Biochemist: The target is a peptidase A2 domain-containing protein from a Planctomycetota bacterium, possibly just one domain of it.

Its sequence is MGDIIQAFRVRSHGRGPGLQLRLYFDSGTWRTFVKESVAARLGPLMELPEPLVFGGLGNGRFESHTAVAFKIRILEIWCEEIGYVVADHVLEDRYDILIGHGFMQGYDIRLRPKRHTILADRSALKMPSRVR

The starting design, a 76-residue minibinder, is DDEITQYYAKRLMRLLEKFQDSGNSPEAVEEHKKKFEELVKEIKRFPEDVPDEFQIFIEVFEVKLQRAEYGLERQQ

Here is the predicted structure of the unmutated complex.
């Protein structure tokens, strides 16, 4: 199998060392999904204007009612993401967060399935903000 | 006022959802950057402070737009 599940520090937009969480990097999924039990330890949370309904994550049809903002520490850089909160059973036991392709594309993160790891470039992760 | 905050939060989250559906095409990134900037300008016209969690989502959405734009440039 070429699945890439790797542990990273993840935290809220506060300060602190964060939590060591198992992240599944799935290039076949665009959005990032977070288990409800995990999202409760992160934050902030915002209600979605309408529940989002999805299919095709191997567990049939499921819903998300909230989004969570959080940071992921990759190569000592805190990268920012918004994930969609789902009931824990929607995602597999092997991981806590499913990282979608949208995040990976934005941070120029590539997958190395034979080595079961991601490939990232620290300079790309550090891109400075251009919005005032 | 809670009603005004909820109105703008829903508009922000709808904009985010539409952007996420777009797959980061160059046209979608430009379109959503413009719409995001207009929405933020509307929010800033009100004298009341937005809640901290809402402000964080505004900031993270801004980052996601910047990262999408950066990702497109690196594909060139």
């Amino acid at each position: 199998m070429g699945d890439i599940i790797q542990a990273f520090r993840v935290r809220s937009h506060g300060r602190g060392p964060g939590l060591q969480l198992r992240l599944y990097f799935d290039s076949g999924t665009w959005r990032t999904f977070v288990k409800e039990s995990v999202a409760a330890r992160l934050g902030p949370l915002m209600e979605l204007p309408e529940p989002l309904v999805f299919g095709g994550l191997g567990n049939g049809r499921f819903e998300s009612h909230t989004a969570v903002a959080f940071k992921i520490r990759i190569l000592e850089i805190w990268c920012e993401e918004i994930g969609y909160v789902v009931a824990d059973h929607v995602l597999e036991d092997r991981y806590d967060i499913l990282i979608g392709h949208g995040f990976m594309q934005g941070y120029d993160i590539r997958l190395r399935p034979k080595r079961h790891t991601i490939l990232a470039d620290r300079s790309a992760l550090k891109m400075p903000s251009r919005v005032r | 006022d809670d009603e005004i905050t909820q109105y703008y939060a829903k508009r922000l989250m709808r904009l985010l959802e539409k952007f996420q559906d777009s797959g980061n095409s160059p046209e979608a990134v430009e379109e959503h950057k413009k719409k995001f900037e207009e929405l933020v300008k509307e929010i800033k016209r009100f004298p009341e402070d937005v809640p901290d969690e809402f402000q964080i989502f505004i900031e993270v959405f801004e980052v996601k737009l910047q990262r999408a734009e950066y990702g497109l440039e690196r594909q060139q």

Where does it sit?

Structural biologist: Binder helices 1 and 3 cover a largely hydrophobic patch including the target's Met46, Pro49 and Ile82, with binder Phe57 at the center. The site extends to target Trp30 and Arg31, and to short helices around Gly106 and Ala124. All structures and binding effects here are computed, not measured, and may be mistaken.

Biochemist: Taking that design as the baseline, what does E17M/V60A do to the interaction?

Structural biologist: It is predicted to tighten it, so this becomes the baseline. In helix 1, Met17 keeps the glutamate's contacts with target Pro49 and Leu52 and adds Leu48 and Tyr84, plausibly because a nonpolar chain suits that greasy surface. In helix 3, the smaller Ala60 leaves target Glu80 but still touches Ile82. Either edit could be responsible.

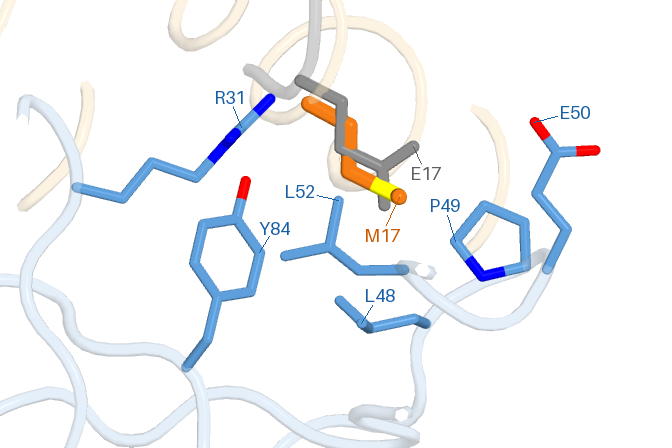
E17M near target Leu48, Pro49, Leu52 and Tyr84, with the old side chain gray, the new one orange and target residues blue. Each close-up shows one of several predicted models, with close polar atoms joined by dashes; a bond that most other predictions lack is treated as absent in the text.

Biochemist: Does Q20E/V63T/G71W make the association less stable?

Structural biologist: No, the predicted association is more stable, and these edits join the baseline. Binder Glu20 keeps the backbone hydrogen bond to target Trp30, adds contact with Arg31 and hydrogen-bonds to Tyr84. Thr63 offers target Glu80 a hydroxyl that valine lacks, and Trp71 rests against target Gln105, which glycine hardly reaches. All three may contribute.

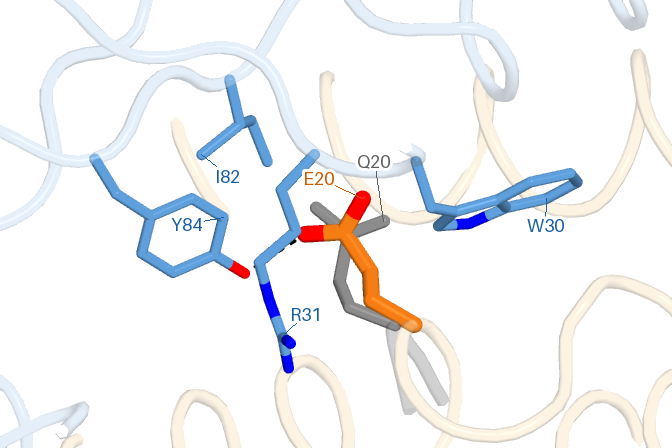
Q20E with target Trp30, Arg31, Ile82 and Tyr84.

Biochemist: Is L16H/G23A worth synthesizing for tighter binding?

Structural biologist: No, predicted binding is far worse. Binder His16 gains a hydrogen bond to target Tyr84, but puts a polar ring where leucine meets Ile82. Ala23 loses glycine's faint contact with target Trp30, and its loop neighbor Asn24 lets go of Trp30 and Gln105.

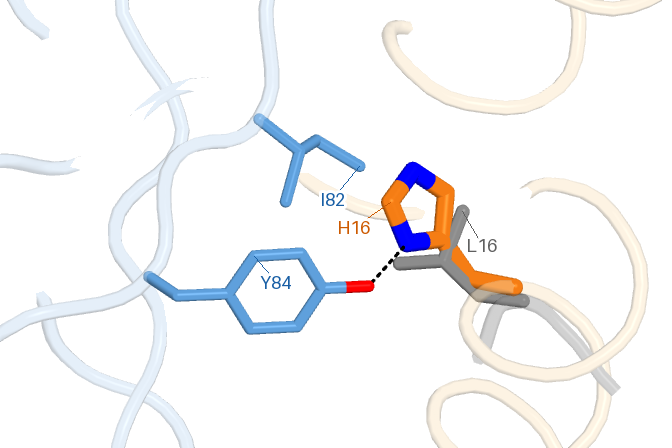
L16H beside target Ile82 and Tyr84.

Biochemist: Is A9G/R67H/Y70R a stronger binder than the baseline?

Structural biologist: No, it is predicted to be equivalent, so the baseline stays. Binder Arg67 lies against target Gly106 and Tyr107 and hydrogen-bonds to the backbone of Ala124 and Leu125; histidine bonds to Gly106 instead. Arg70 trades tyrosine's contact with target Met127 for backbone bonds to Gly106 and Ala124, perhaps compensating. Binder position 9 only grazes target Met46 either way.

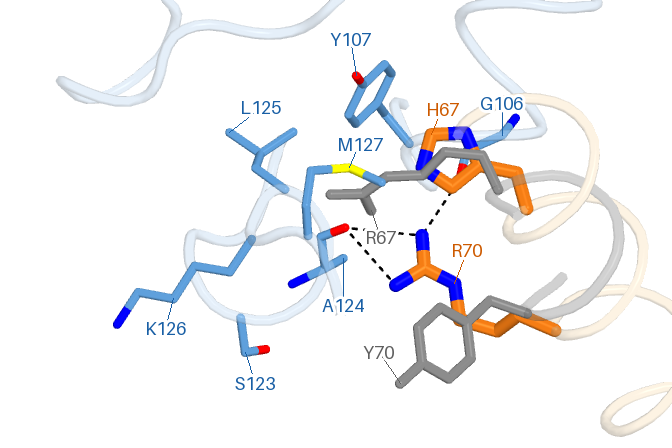
R67H/Y70R near target Gly106, Tyr107, Ala124, Leu125 and Met127.

Biochemist: What is the effect of L16H/R67H?

Structural biologist: Negative, and strongly so in the prediction. Binder His16 again bonds to target Tyr84, while His67 keeps the backbone bond to Ala124 but loses Leu125. Both variants with His16 fare badly, which casts suspicion on it, though His67 also lacks Arg70's possible support here.

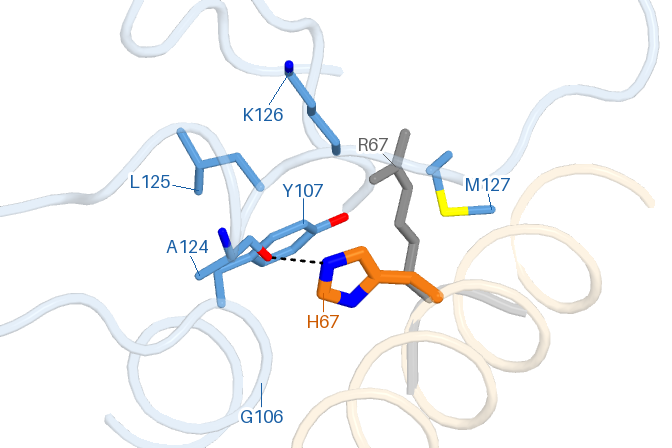
R67H, with the old binder laid onto the new pose, near target Tyr107, Ala124, Leu125 and Met127.

Biochemist: What does A9T/R67E do to the interaction?

Structural biologist: It loosens it greatly in the model. Binder Thr9 makes firmer contact with target Met46. Glu67 hydrogen-bonds to target Tyr107 but gives up the Ala124 and Leu125 backbone. A carboxylate cannot donate hydrogen bonds to backbone carbonyls as arginine can, a likely source of the loss.

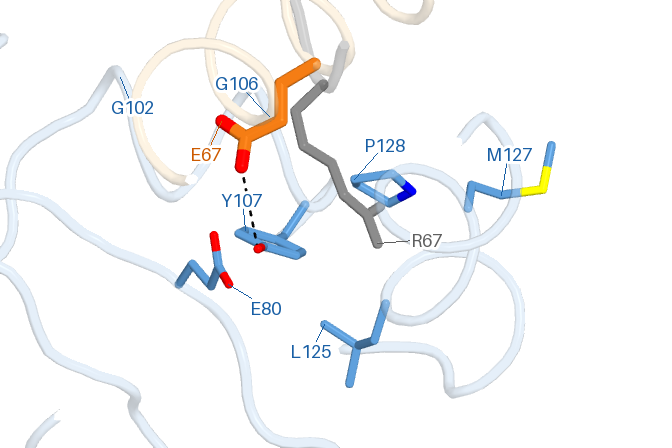
R67E among target Gly106, Tyr107, Leu125 and Met127.

Biochemist: Does F54Y/R67Y make the association less stable?

Structural biologist: Yes, it is predicted to be much less stable. Binder Tyr54 loses phenylalanine's contact with target Met46. Tyr67 reaches target Pro128 and keeps the Leu125 backbone bond, but not the one to Ala124. A rigid ring may substitute poorly for arginine, though the blame could be shared.

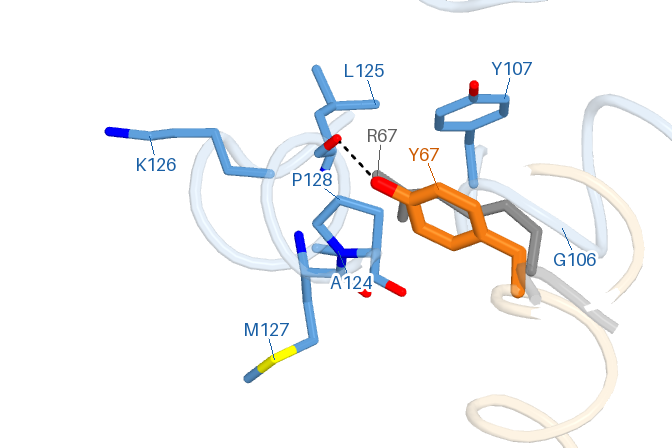
R67Y with target Gly106, Tyr107, Ala124, Leu125 and Pro128.

Biochemist: Would R14K/E62V/Y70H be worth making?

Structural biologist: No, it is expected to bind worse. Binder Lys14 loses arginine's salt bridge to target Glu50 and only brushes Pro49, while His70 loses target Met127. Binder position 62 has no steady contact before or after. Those lost contacts at the rim may add up.

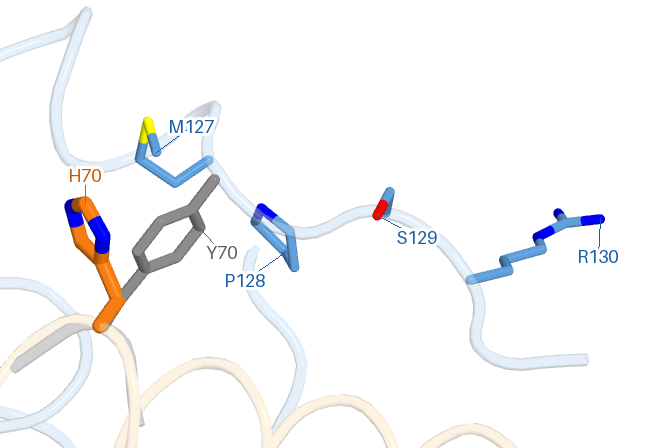
Y70H near target Met127, Pro128, Ser129 and Arg130.

Biochemist: Does L16K/M17K/F54Y bind more strongly than the baseline?

Structural biologist: No, it is predicted to be far weaker. Binder Lys16 stays by target Ile82 and bonds to Tyr84. Lys17 retains target Leu52 but loses Leu48, Pro49 and methionine's backbone bond to Arg31. Tyr54 keeps target Met46 this time. Placing charges on a hydrophobic surface probably costs more than the new bond repays.

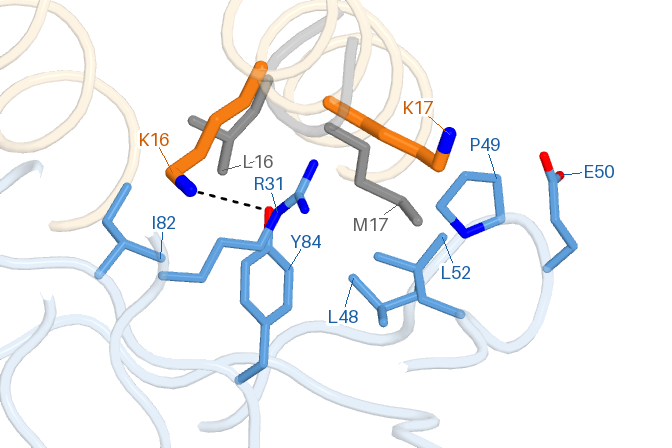
L16K/M17K facing target Leu48, Pro49, Leu52, Ile82 and Tyr84.

Biochemist: How would you sum up G23A/W71F?

Structural biologist: Negative, as predicted binding goes. Binder Phe71 still meets target Gln105, and Ala23 skims Trp30 as glycine does. Yet binder Asn24 loses Trp30 and Gln105, as it does in the earlier Ala23 variant. Glycine may permit the loop shape that positions Asn24, though the smaller ring at 71 could matter too.

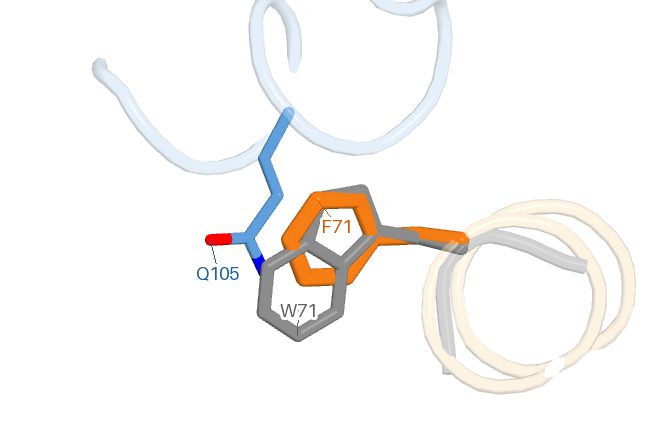
W71F beside target Gln105.

Biochemist: What happens to the interaction with E37Y/Y70R?

Structural biologist: Nothing notable; it is predicted to hold. Binder position 37, in helix 2, goes from no steady contact to a glancing one with target Val131. Arg70 lies against target Met127 as tyrosine does, so that contact seems not to need a ring.

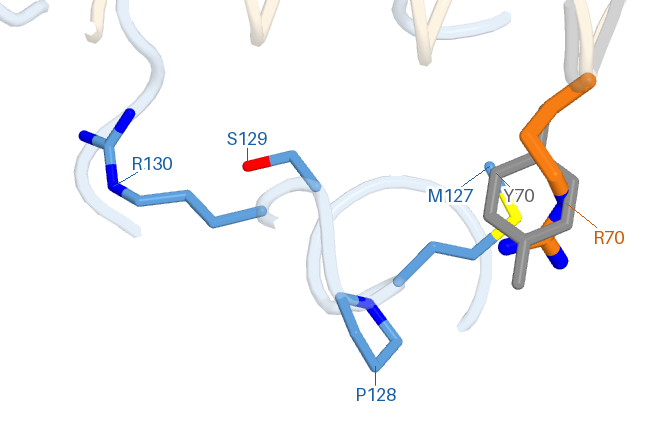
Y70R alongside target Met127, Pro128, Ser129 and Arg130.

Biochemist: Does M17V/E53I destabilize the association?

Structural biologist: No, computed stability is about the same. Binder Val17 keeps target Leu52 and the Arg31 backbone bond but falls short of Leu48 and Pro49. Ile53 adds target Leu45 and Met46 to the glutamate's Pro44 contact, while binder Phe54 and Phe57 give up some of that same surface. Gains and losses may cancel.

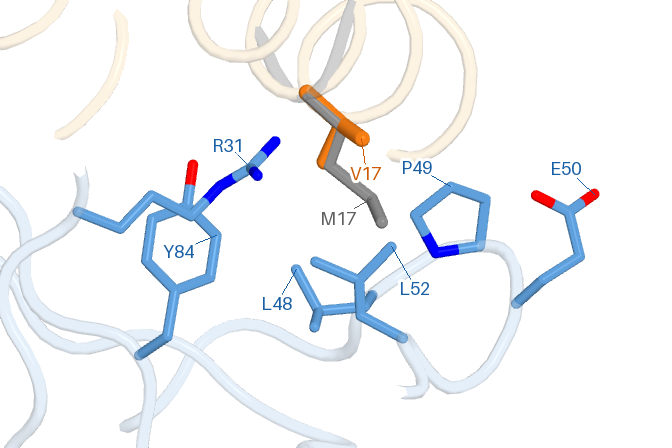
M17V near target Arg31, Leu48, Pro49 and Leu52.

Biochemist: Is N24M/K64W/W71L worth synthesizing?

Structural biologist: No, its predicted binding is much poorer. Binder Met24 keeps target Trp30 but loses the hydrogen bond to Gln105, which Leu71 still touches. Trp64 reaches target Gly102 and Phe103, but replaces lysine's salt bridge to Glu81 with a hydrogen bond. The added bulk apparently does not make up for the lost polar pairings.

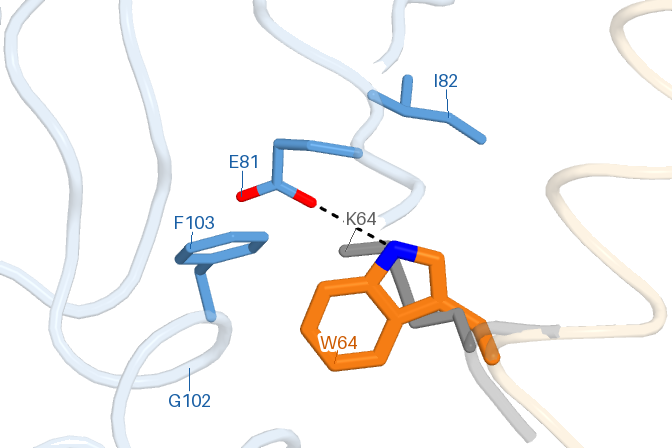
K64W among target Glu81, Ile82, Gly102 and Phe103.

Biochemist: Is F54L/Y70R stronger than the baseline?

Structural biologist: No, the two are predicted to be equivalent. Binder Leu54 has only a slight contact with target Met46, and Arg70 swaps Met127 for a bond to the target's Lys126 backbone. Either phenylalanine's contact is dispensable or the new bond offsets its loss.

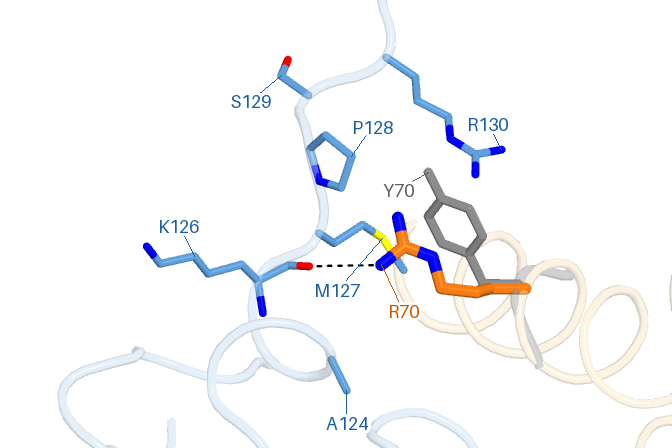
Y70R with target Ala124, Lys126 and Met127.

Biochemist: And the effect of K64R/R67M?

Structural biologist: Negative, by prediction. Binder Arg64 preserves the salt bridge to target Glu81 and bonds to the Ile82 backbone. Met67 covers target Gly106, Tyr107 and Pro128 but forms neither of arginine's backbone bonds, suggesting that nonpolar contact alone is not enough there.

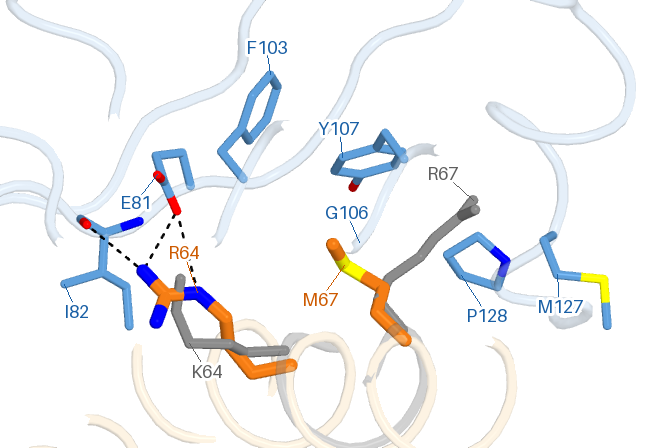
K64R/R67M near target Glu81, Ile82, Gly106, Tyr107 and Pro128.

Biochemist: What does E20W/A60R/E69A do to the interaction?

Structural biologist: It loosens the modelled interaction sharply. Binder Trp20 spreads over target Ile82, Gly83 and Tyr84 but loses the Tyr84 hydrogen bond and the Arg31 contact. Arg60 forms a salt bridge with target Glu80, yet brings its charge close to the target's Lys71 and Arg130. Repulsion and crowding may outweigh the gains. Binder position 69 stays off the target.

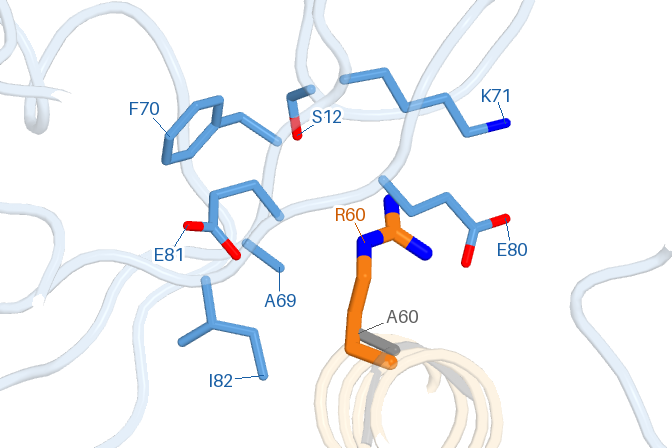
A60R among target Ala69, Lys71, Glu80 and Ile82.

Biochemist: Does Q6R/Y70R make the association less stable?

Structural biologist: No, predicted stability hardly changes. Neither residue at binder position 6 has a steady target contact, and Arg70 simply takes over tyrosine's contact with target Met127.

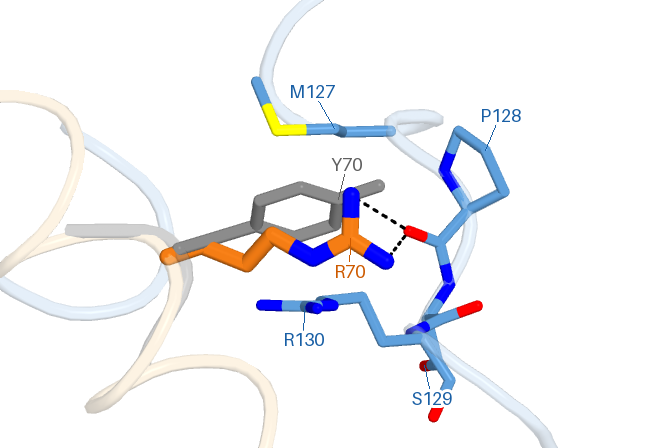
Y70R next to target Met127, Pro128, Ser129 and Arg130.

Biochemist: Should I make N24F/S25T/Y70R for tighter binding?

Structural biologist: No, it is expected to bind worse. Binder Phe24 touches target Trp30 but cannot make asparagine's hydrogen bond to Gln105. Position 25 in the same loop stays out of contact, and Arg70 leaves target Met127 for backbone bonds to Ala124 and Lys126. Since Arg70 is tolerated in other variants, the loop edits are the likelier cause.

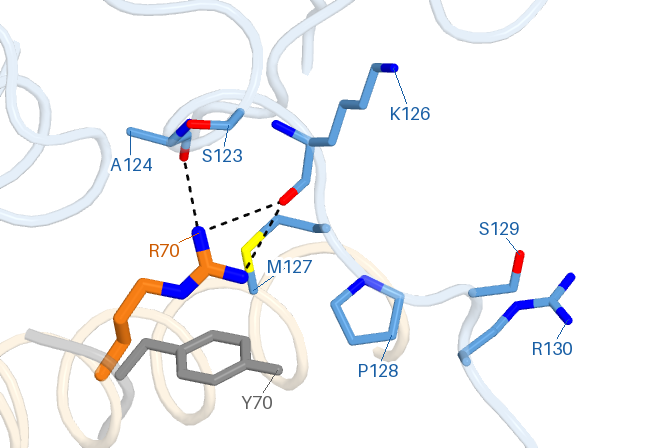
Y70R near target Ala124, Lys126 and Met127.

Biochemist: Which design comes out best overall?

Structural biologist: The baseline carrying E17M/Q20E/V60A/V63T/G71W. It is predicted to bind better than the start, with a confidently modelled interface.

Its sequence is DDEITQYYAKRLMRLLMKFEDSGNSPEAVEEHKKKFEELVKEIKRFPEDVPDEFQIFIEAFETKLQRAEYWLERQQ

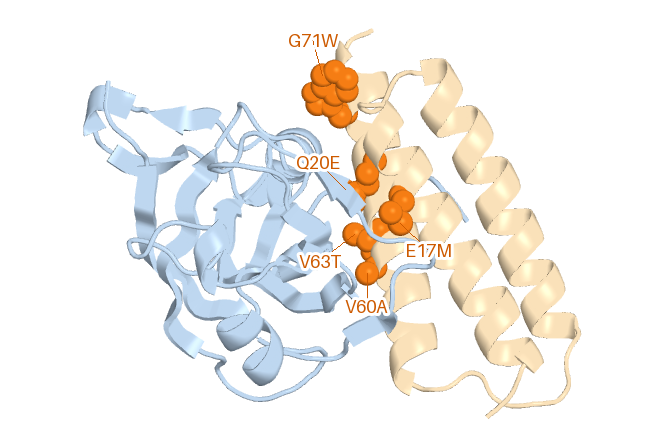
The whole final complex, with the target pale blue, the binder pale orange and side chains that differ from the start as orange spheres.

Biochemist: So what does this target want from a binder?

Structural biologist: The predictions favor a hydrophobic center with well-matched polar edges, although every variant combines edits, so individual roles are inferred. Binder Phe57, never varied, covers the target from Pro44 and Met46 across to Ile82. Around it, the favored choices are leucine at 16 and a small residue at 60 against target Ile82, and a nonpolar residue at 17 by target Leu52.

At the edges, they favor binder Arg14 for target Glu50, Glu20 for Arg31 and Tyr84, Thr63 for Glu80, and a positive charge at 64 for Glu81. Binder Gly23, Asn24 and Trp71 suit the region around target Trp30 and Gln105. Binder position 67 does best donating hydrogen bonds to the target backbone near Ala124, with histidine matching arginine only in a variant that also carries Arg70. Position 70 accepts tyrosine or arginine.

The predictions argue against polar or charged residues at binder position 16, lysine at 17, alanine at 23, hydrophobic replacements for Asn24, arginine at 60, and glutamate, tyrosine or methionine at 67. An extra hydrogen bond or salt bridge is not expected to help if the side chain making it is a poor fit for its surroundings.